# Binding the edge of a galectin sheet

The edge of a β-sheet poses a chemical problem: its exposed backbone already hydrogen-bonds to water, so a binder must replace those bonds while fitting the side chains around them. Here a 66-residue minibinder meets such a site on a galectin from Osteoglossocephalai.

Target: PQTVPFTGSIQGGLQDGKTITITGKVKLNAKRFHVNLQCGSRAGADVALHFNPRFDNYPGYVVLNTCRSSAWGAEERKYEAPFPRGSTFTLTIMVSPDKYKLIANGNHFMEFNHRIPFSQMDTIAVDGGVELASISFQNPMVSQQASGNLKITEQD

Starting binder: MSEREKMQEVLSEIFSVFTSKNINAAIYFPGENEYKIIVYLDDGTAESKVSNLEELKSVLEFLKKL

Structure prediction before any mutation:
Amino acid sequence: PQTVPFTGSIQGGLQDGKTITITGKVKLNAKRFHVNLQCGSRAGADVALHFNPRFDNYPGYVVLNTCRSSAWGAEERKYEAPFPRGSTFTLTIMVSPDKYKLIANGNHFMEFNHRIPFSQMDTIAVDGGVELASISFQNPMVSQQASGNLKITEQD
Amino acid sequence: MSEREKMQEVLSEIFSVFTSKNINAAIYFPGENEYKIIVYLDDGTAESKVSNLEELKSVLEFLKKL
Repeated sequence: PQTVPFTGSIQGGLQDGKTITITGKVKLNAKRFHVNLQCGSRAGADVALHFNPRFDNYPGYVVLNTCRSSAWGAEERKYEAPFPRGSTFTLTIMVSPDKYKLIANGNHFMEFNHRIPFSQMDTIAVDGGVELASISFQNPMVSQQASGNLKITEQD
Repeated sequence: MSEREKMQEVLSEIFSVFTSKNINAAIYFPGENEYKIIVYLDDGTAESKVSNLEELKSVLEFLKKL
């Protein structure tokens, strides 16, 4: 497993139809953790998507927000704990023109409308009470041939 | 700069290649300073397990040529 804090570069930014999948394990004593899509890795970086599970009230809840110029925006909350303490987790973040779609362990969980353009995001950051097992990237399934309706699928 | 810090820089460059070239890929973290990198290509998959800086740099150079 990879310890946190962890940052990875997203050069070229995000695009419509791209997905990022993060897997790991929530620590038994986790108080909270987050996955950010953000502008750079400096303290005070603008955060387009802050995905923040919290465990200070049983069974937990998730907070989504943005941070711009070190100011947090309005919180969007869901009072469900898709990633319990001590469990393995899979989070998929799908980018669409108007929102992020958040999928927890294979099931639709939340949506978050863009407040900061997704093309500005160049960093994924993970911190808090988790360990990382993997990060994967999947691009839009679109035809790359000029001659037809052929779909290109690169997955097994 | 420590070898660990250098490896993290190379890993970040690998992330950048995946996103800039739209490469379908996965990175697994089996242990400290150990990585398994899988790239999904039209004609199959490429997989590499790396545990040092030179091996990780070799993966980066391979990816840059895709």

Every structure and outcome below is a model's prediction, untested by experiment. Each variant is made from the incumbent, the best design so far, and compared with it. Replacements always name binder residues.

## The helix and the loop after the first strand

Binder T19 rests on target I10 and F137 and hydrogen-bonds to Q11 and K18. Binder F29 nestles among target P1, Q2, F6 and L132 to S134. Does T19E with F29S compromise binding?

Result: Yes, predicted binding suffers severely. No reliable pose emerges, perhaps because serine cannot fill the ring's place, though the new charge may also contribute.

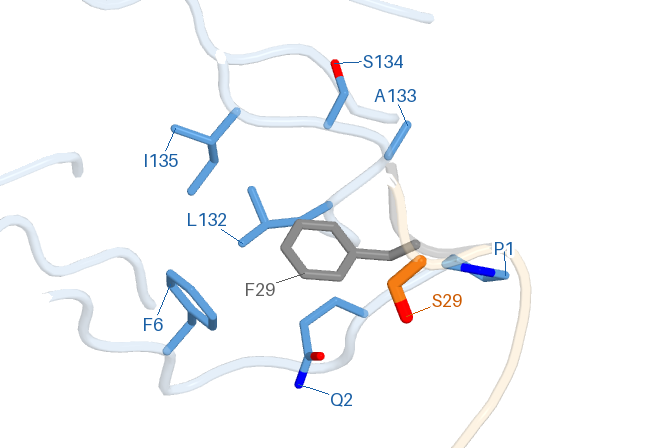
F29S overlaid on the earlier pose near target F6 and L132, with the old side chain gray, the new orange and target residues blue. Here and below, any dashes link polar atoms that lie close in one sampled model; only those that persist from model to model count as bonds in the text.

Binder F15 lies against target F6, G8, S9, I135 and F137, sharing F6 with binder F29. Would F15W with F29Y outcompete the incumbent?

Result: No, it is expected to lose badly. The model cannot place it confidently, which suggests that keeping both positions aromatic is not enough.

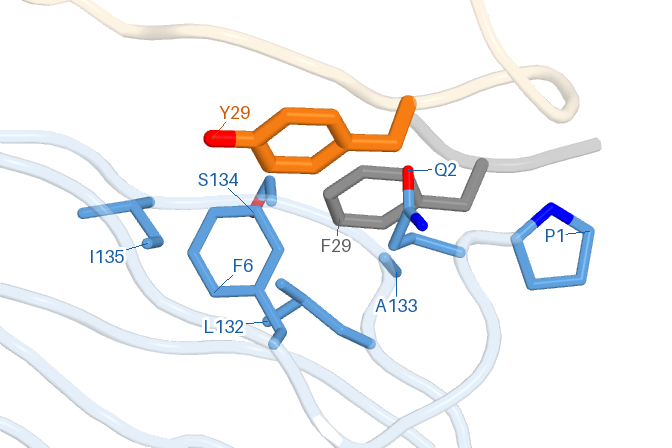
F29Y beside target F6, L132 and I135.

Binder I27 pairs its backbone with target I135, which binder F15 also touches. True or false: F15R with I27L would outperform the incumbent?

Result: False, it is predicted to fall far short. Its placement is uncertain, and burying arginine's charge among nonpolar groups is one plausible cost.

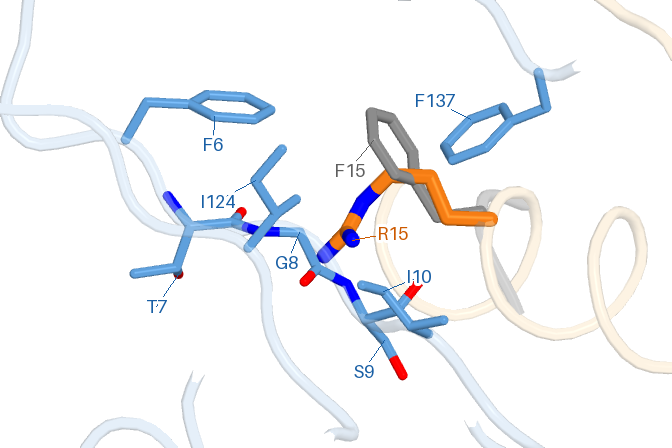
F15R overlaid on the earlier pose near target F6, G8 and F137.

## The paired strand and its neighbors

Binder A25 pairs its backbone with target F137, and binder Y28 leans on target S134. Does A25M with Y28L weaken binding?

Result: Yes, greatly, in the prediction. M25 keeps the backbone bond and adds packing against target F137, but L28 only grazes target A133 and S134. Binder T19 and N22 lose their bonds to target K18, possibly because methionine crowds that end of the interface.

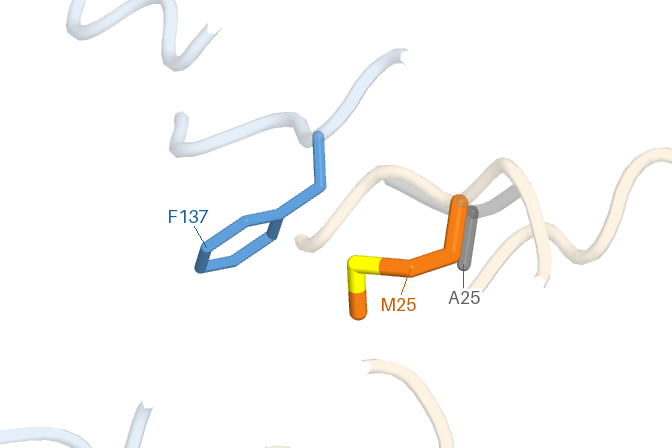
A25M beside target F137, with the old binder overlaid on the new pose.

Like A25 with target F137, binder F29 makes a backbone bond, in its case to target A133. Would A25I with F29V beat the incumbent?

Result: No, the model has it losing heavily, with no dependable pose. Isoleucine may be too bulky, valine too short, or both.

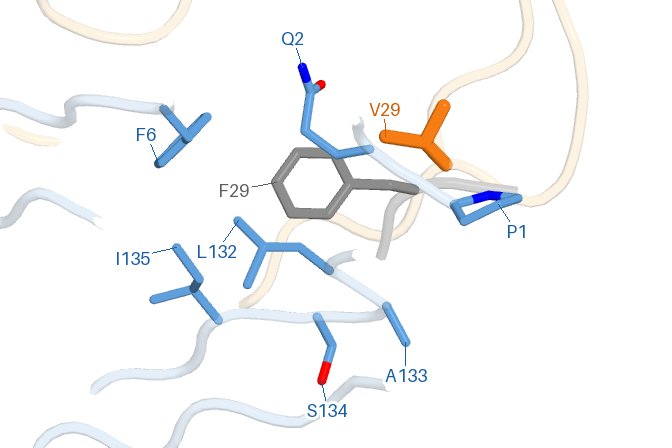
F29V overlaid on the earlier pose near target F6 and A133.

Binder L11 touches target F6, while binder Y28 touches target S134. True or false: L11I with Y28L would bind better?

Result: False, the two are predicted to tie, and the incumbent stays. The pose shifts, I11 makes no lasting contact, and L28 still reaches target S134. Tolerance of Y28L here points toward A25M as the earlier problem, without proving it.

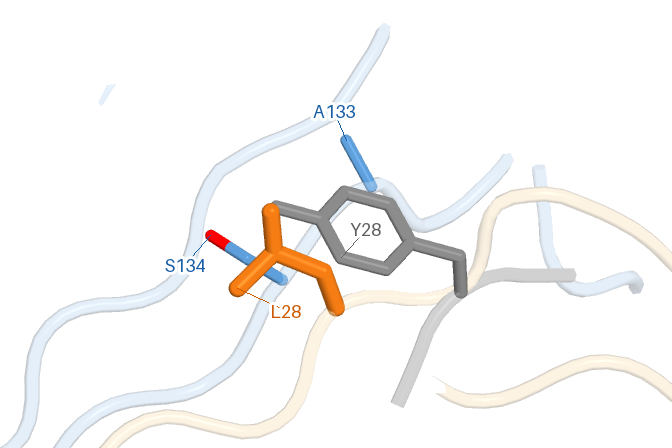
Y28L beside target A133 and S134.

Binder F15 spans target F6 and F137, and binder A26 sits on target S136. Does F15L with A26Y compromise binding?

Result: Yes, modelled binding is weaker. In a shifted pose, L15 reaches only target G8 and F137, while Y26 covers target S136 and takes over S134 from binder Y28. Reduced packing at position 15 may be part of the cost.

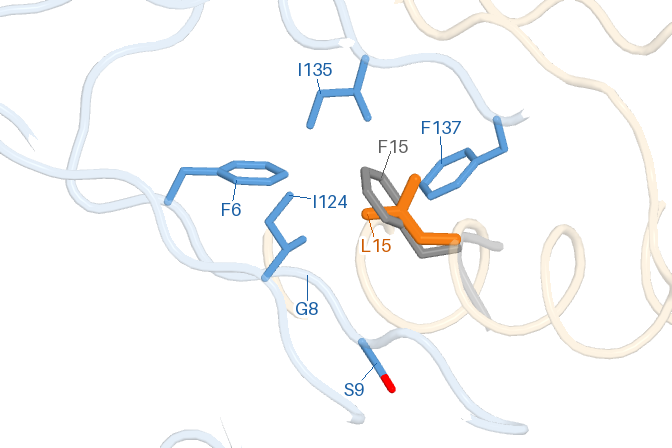
F15L near target F6, G8 and F137.

Binder G31 brushes target P1, near where binder F29 meets target F6 and L132. Would F29Y with G31D outcompete the incumbent?

Result: No, a large loss is predicted, and no convincing pose is found. Tyrosine's hydroxyl may be hard to bury, or the loop may need glycine's flexibility.

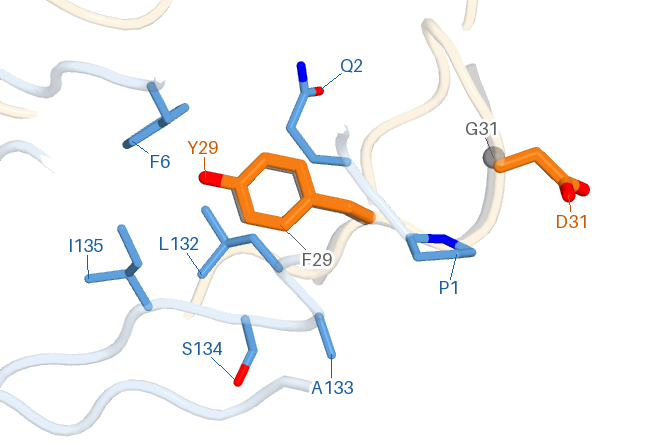
F29Y and G31D near target P1, Q2 and F6.

## Around the target's N-terminal segment

Binder L11 contacts target F6, whereas binder E32 has no steady partner on the target. True or false: L11A with E32D would outperform the incumbent?

Result: True, by a wide predicted margin, and this variant becomes the incumbent. A11 has no lasting target contact, and D32 only skims target Q2. Binder R4 gains a hydrogen bond to target T3, while binder F15 trades target F6, G8 and S9 for I20 and S136. Alanine may let the helix settle differently, though neither replacement is tested alone.

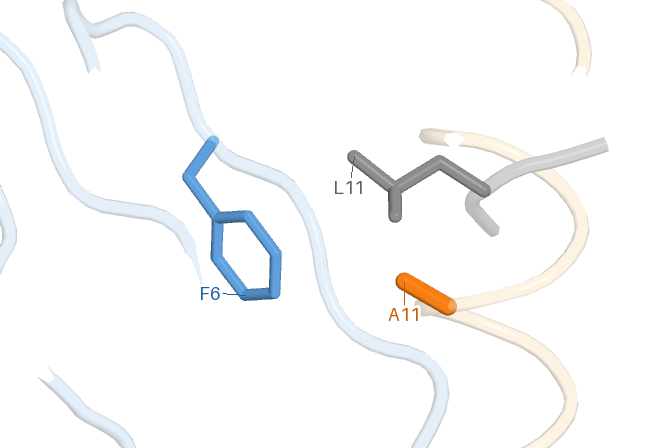
L11A beside target F6.

Binder S16 now hydrogen-bonds to target S9 and Q11, and binder F29 touches target Q2, F6 and L132 to I135. Does S16N with F29E impair binding?

Result: Yes, the computed loss is large. There is no trustworthy pose, but a carboxylate seems ill suited to the ring's mostly nonpolar surroundings.

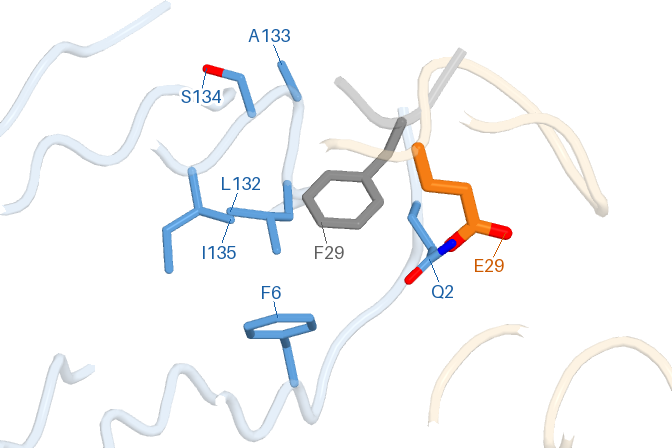
F29E overlaid on the earlier pose near target F6, L132 and I135.

Starting from those same contacts, would S16Q with F29Q beat the incumbent?

Result: No, it is expected to trail far behind, again without a settled pose. Both new residues are neutral, so charge alone probably does not explain the previous loss.

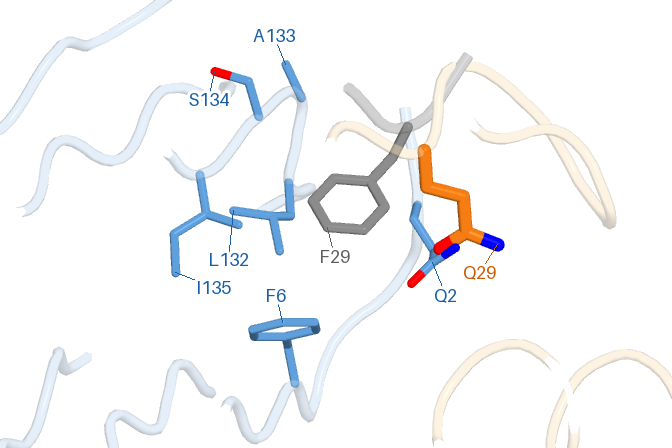
F29Q overlaid on the earlier pose near target F6, L132 and I135.

Binder D32 skims target Q2, and binder D42 rests on target S143. True or false: D32E with D42E would improve binding?

Result: False, the prediction is a tie, so the incumbent stays. E32 hydrogen-bonds to target Q2 and T3, and E42 makes a backbone bond to target A146, while binder R4 loses target T3. Since restoring E32 shows no clear cost here, L11A seems the likelier source of the earlier gain.

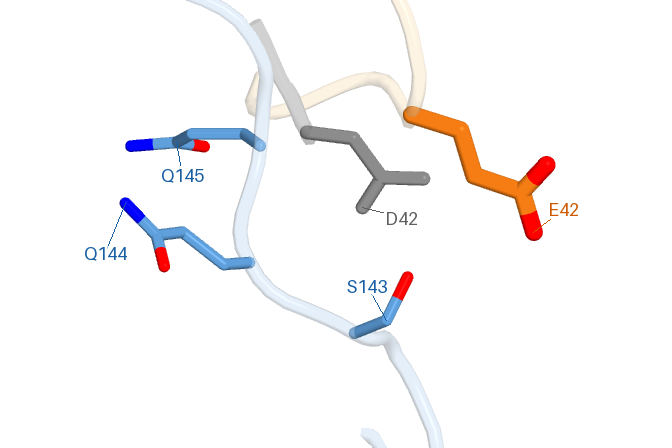
D42E near target S143, Q144 and Q145.

## Across the helix and strand

Binder F15 now lies against target I20 and I135 to F137, and binder A26 against target S136. Does F15M with A26T compromise binding?

Result: It doesn't; predicted binding strengthens, making this the incumbent. In a shifted pose, M15 touches target F6, G8, I135 and F137, and T26 hydrogen-bonds to target S136. Binder N22 and N24 gain bonds to target N139. Flexible methionine may fit where branched leucine reaches less well, and threonine suits a serine neighbor, but their contributions cannot be separated.

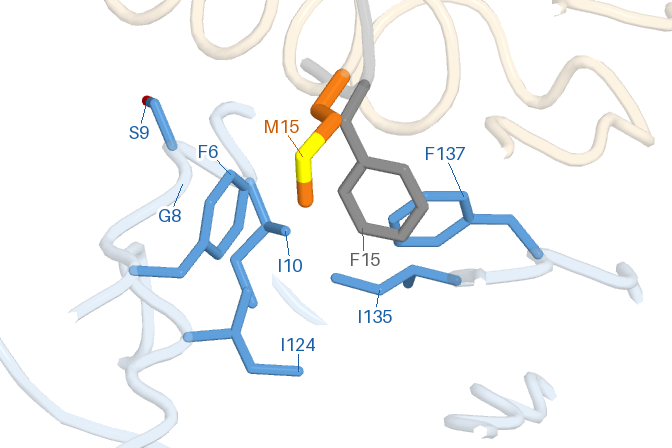
F15M among target F6, G8, I135 and F137.

Binder F18 touches target F137, and the backbone of binder G31 bonds to target Q2. Would F18V with G31P outcompete the incumbent?

Result: No, it is predicted to do far worse. V18 still meets target F137, but P31 rests on target P1 without the Q2 bond. The pose moves, breaking binder R4's bond to target T3 and binder S16's backbone bond to target S9. Proline, rigid and lacking an amide hydrogen, may distort the loop.

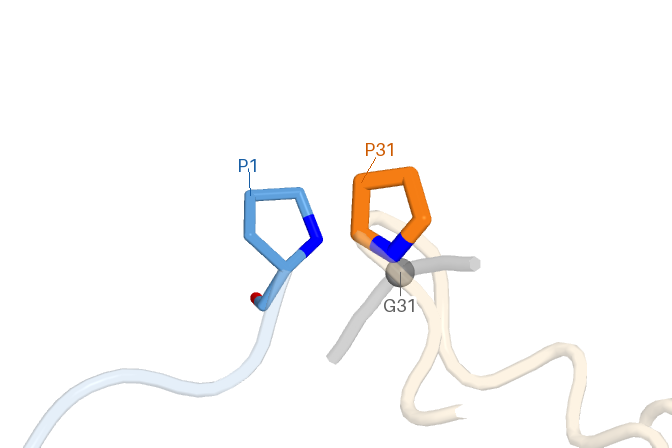
G31P beside target P1, with the old binder overlaid on the new pose.

Binder T26 bonds to target S136, while binder F29 sits against target F6 and pairs its backbone with Q2 and A133. True or false: T26I with F29Y would bind better?

Result: False, it is modelled as much worse and cannot be placed reliably. Isoleucine removes a hydrogen-bonding hydroxyl, and tyrosine adds one where there may be no room.

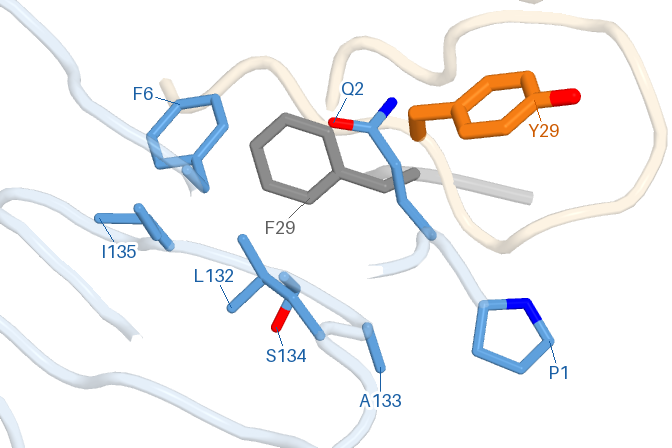
F29Y overlaid on the earlier pose near target Q2, F6 and A133.

Binder R4 bonds to target T3, and binder S16 to target S9 and Q11. Does R4A with S16G compromise binding?

Result: No, predicted binding is about the same, and the incumbent stays. The pose shifts, A4 loses steady contact, G16 keeps only the backbone bond to target S9, and binder Y35 loses its bond to target Q2. The lost bonds may be worth little more than bonds to water.

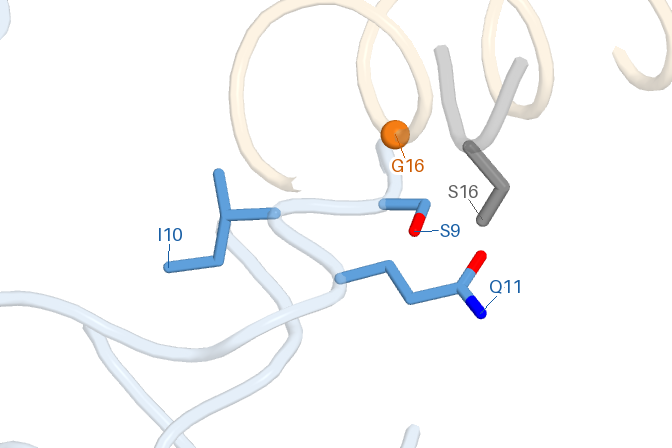
S16G beside target S9, I10 and Q11.

## The whole interface

The best design carries L11A, F15M, A26T and E32D, and is predicted to bind far better than the start.

Final binder: MSEREKMQEVASEIMSVFTSKNINATIYFPGDNEYKIIVYLDDGTAESKVSNLEELKSVLEFLKKL

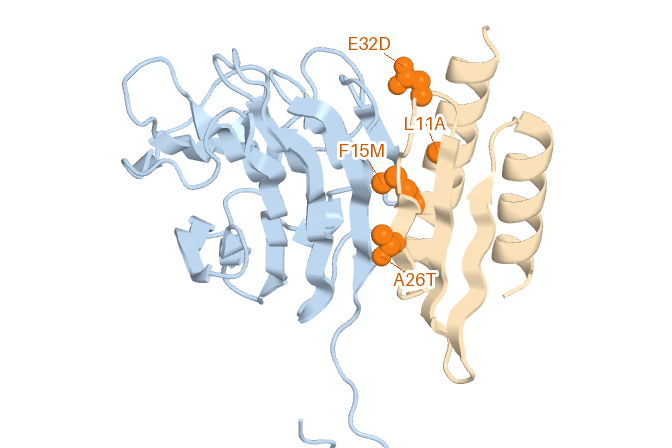
The final complex, with the target pale blue, the binder pale orange and side chains that differ from the start as orange spheres.

The predictions favor a binder that extends the target's sheet, pairing the backbones of positions 25, 27 and 29 with target F137, I135 and A133. Binder T19, N22 and N24 add polar contacts around target K18 and N139.

They favor phenylalanine at binder position 29: every variant that replaces it, even with tyrosine, fares far worse, although each carries another replacement. They also favor small residues at 11 and 25, and flexible, nonpolar methionine at 15 together with hydrogen-bonding threonine at 26. The side chains at 4, 16 and 28 appear more negotiable.

With the caution that paired replacements require, the predictions argue against charge at 15 or 29, bulk at 25 and replacing the glycine at 31.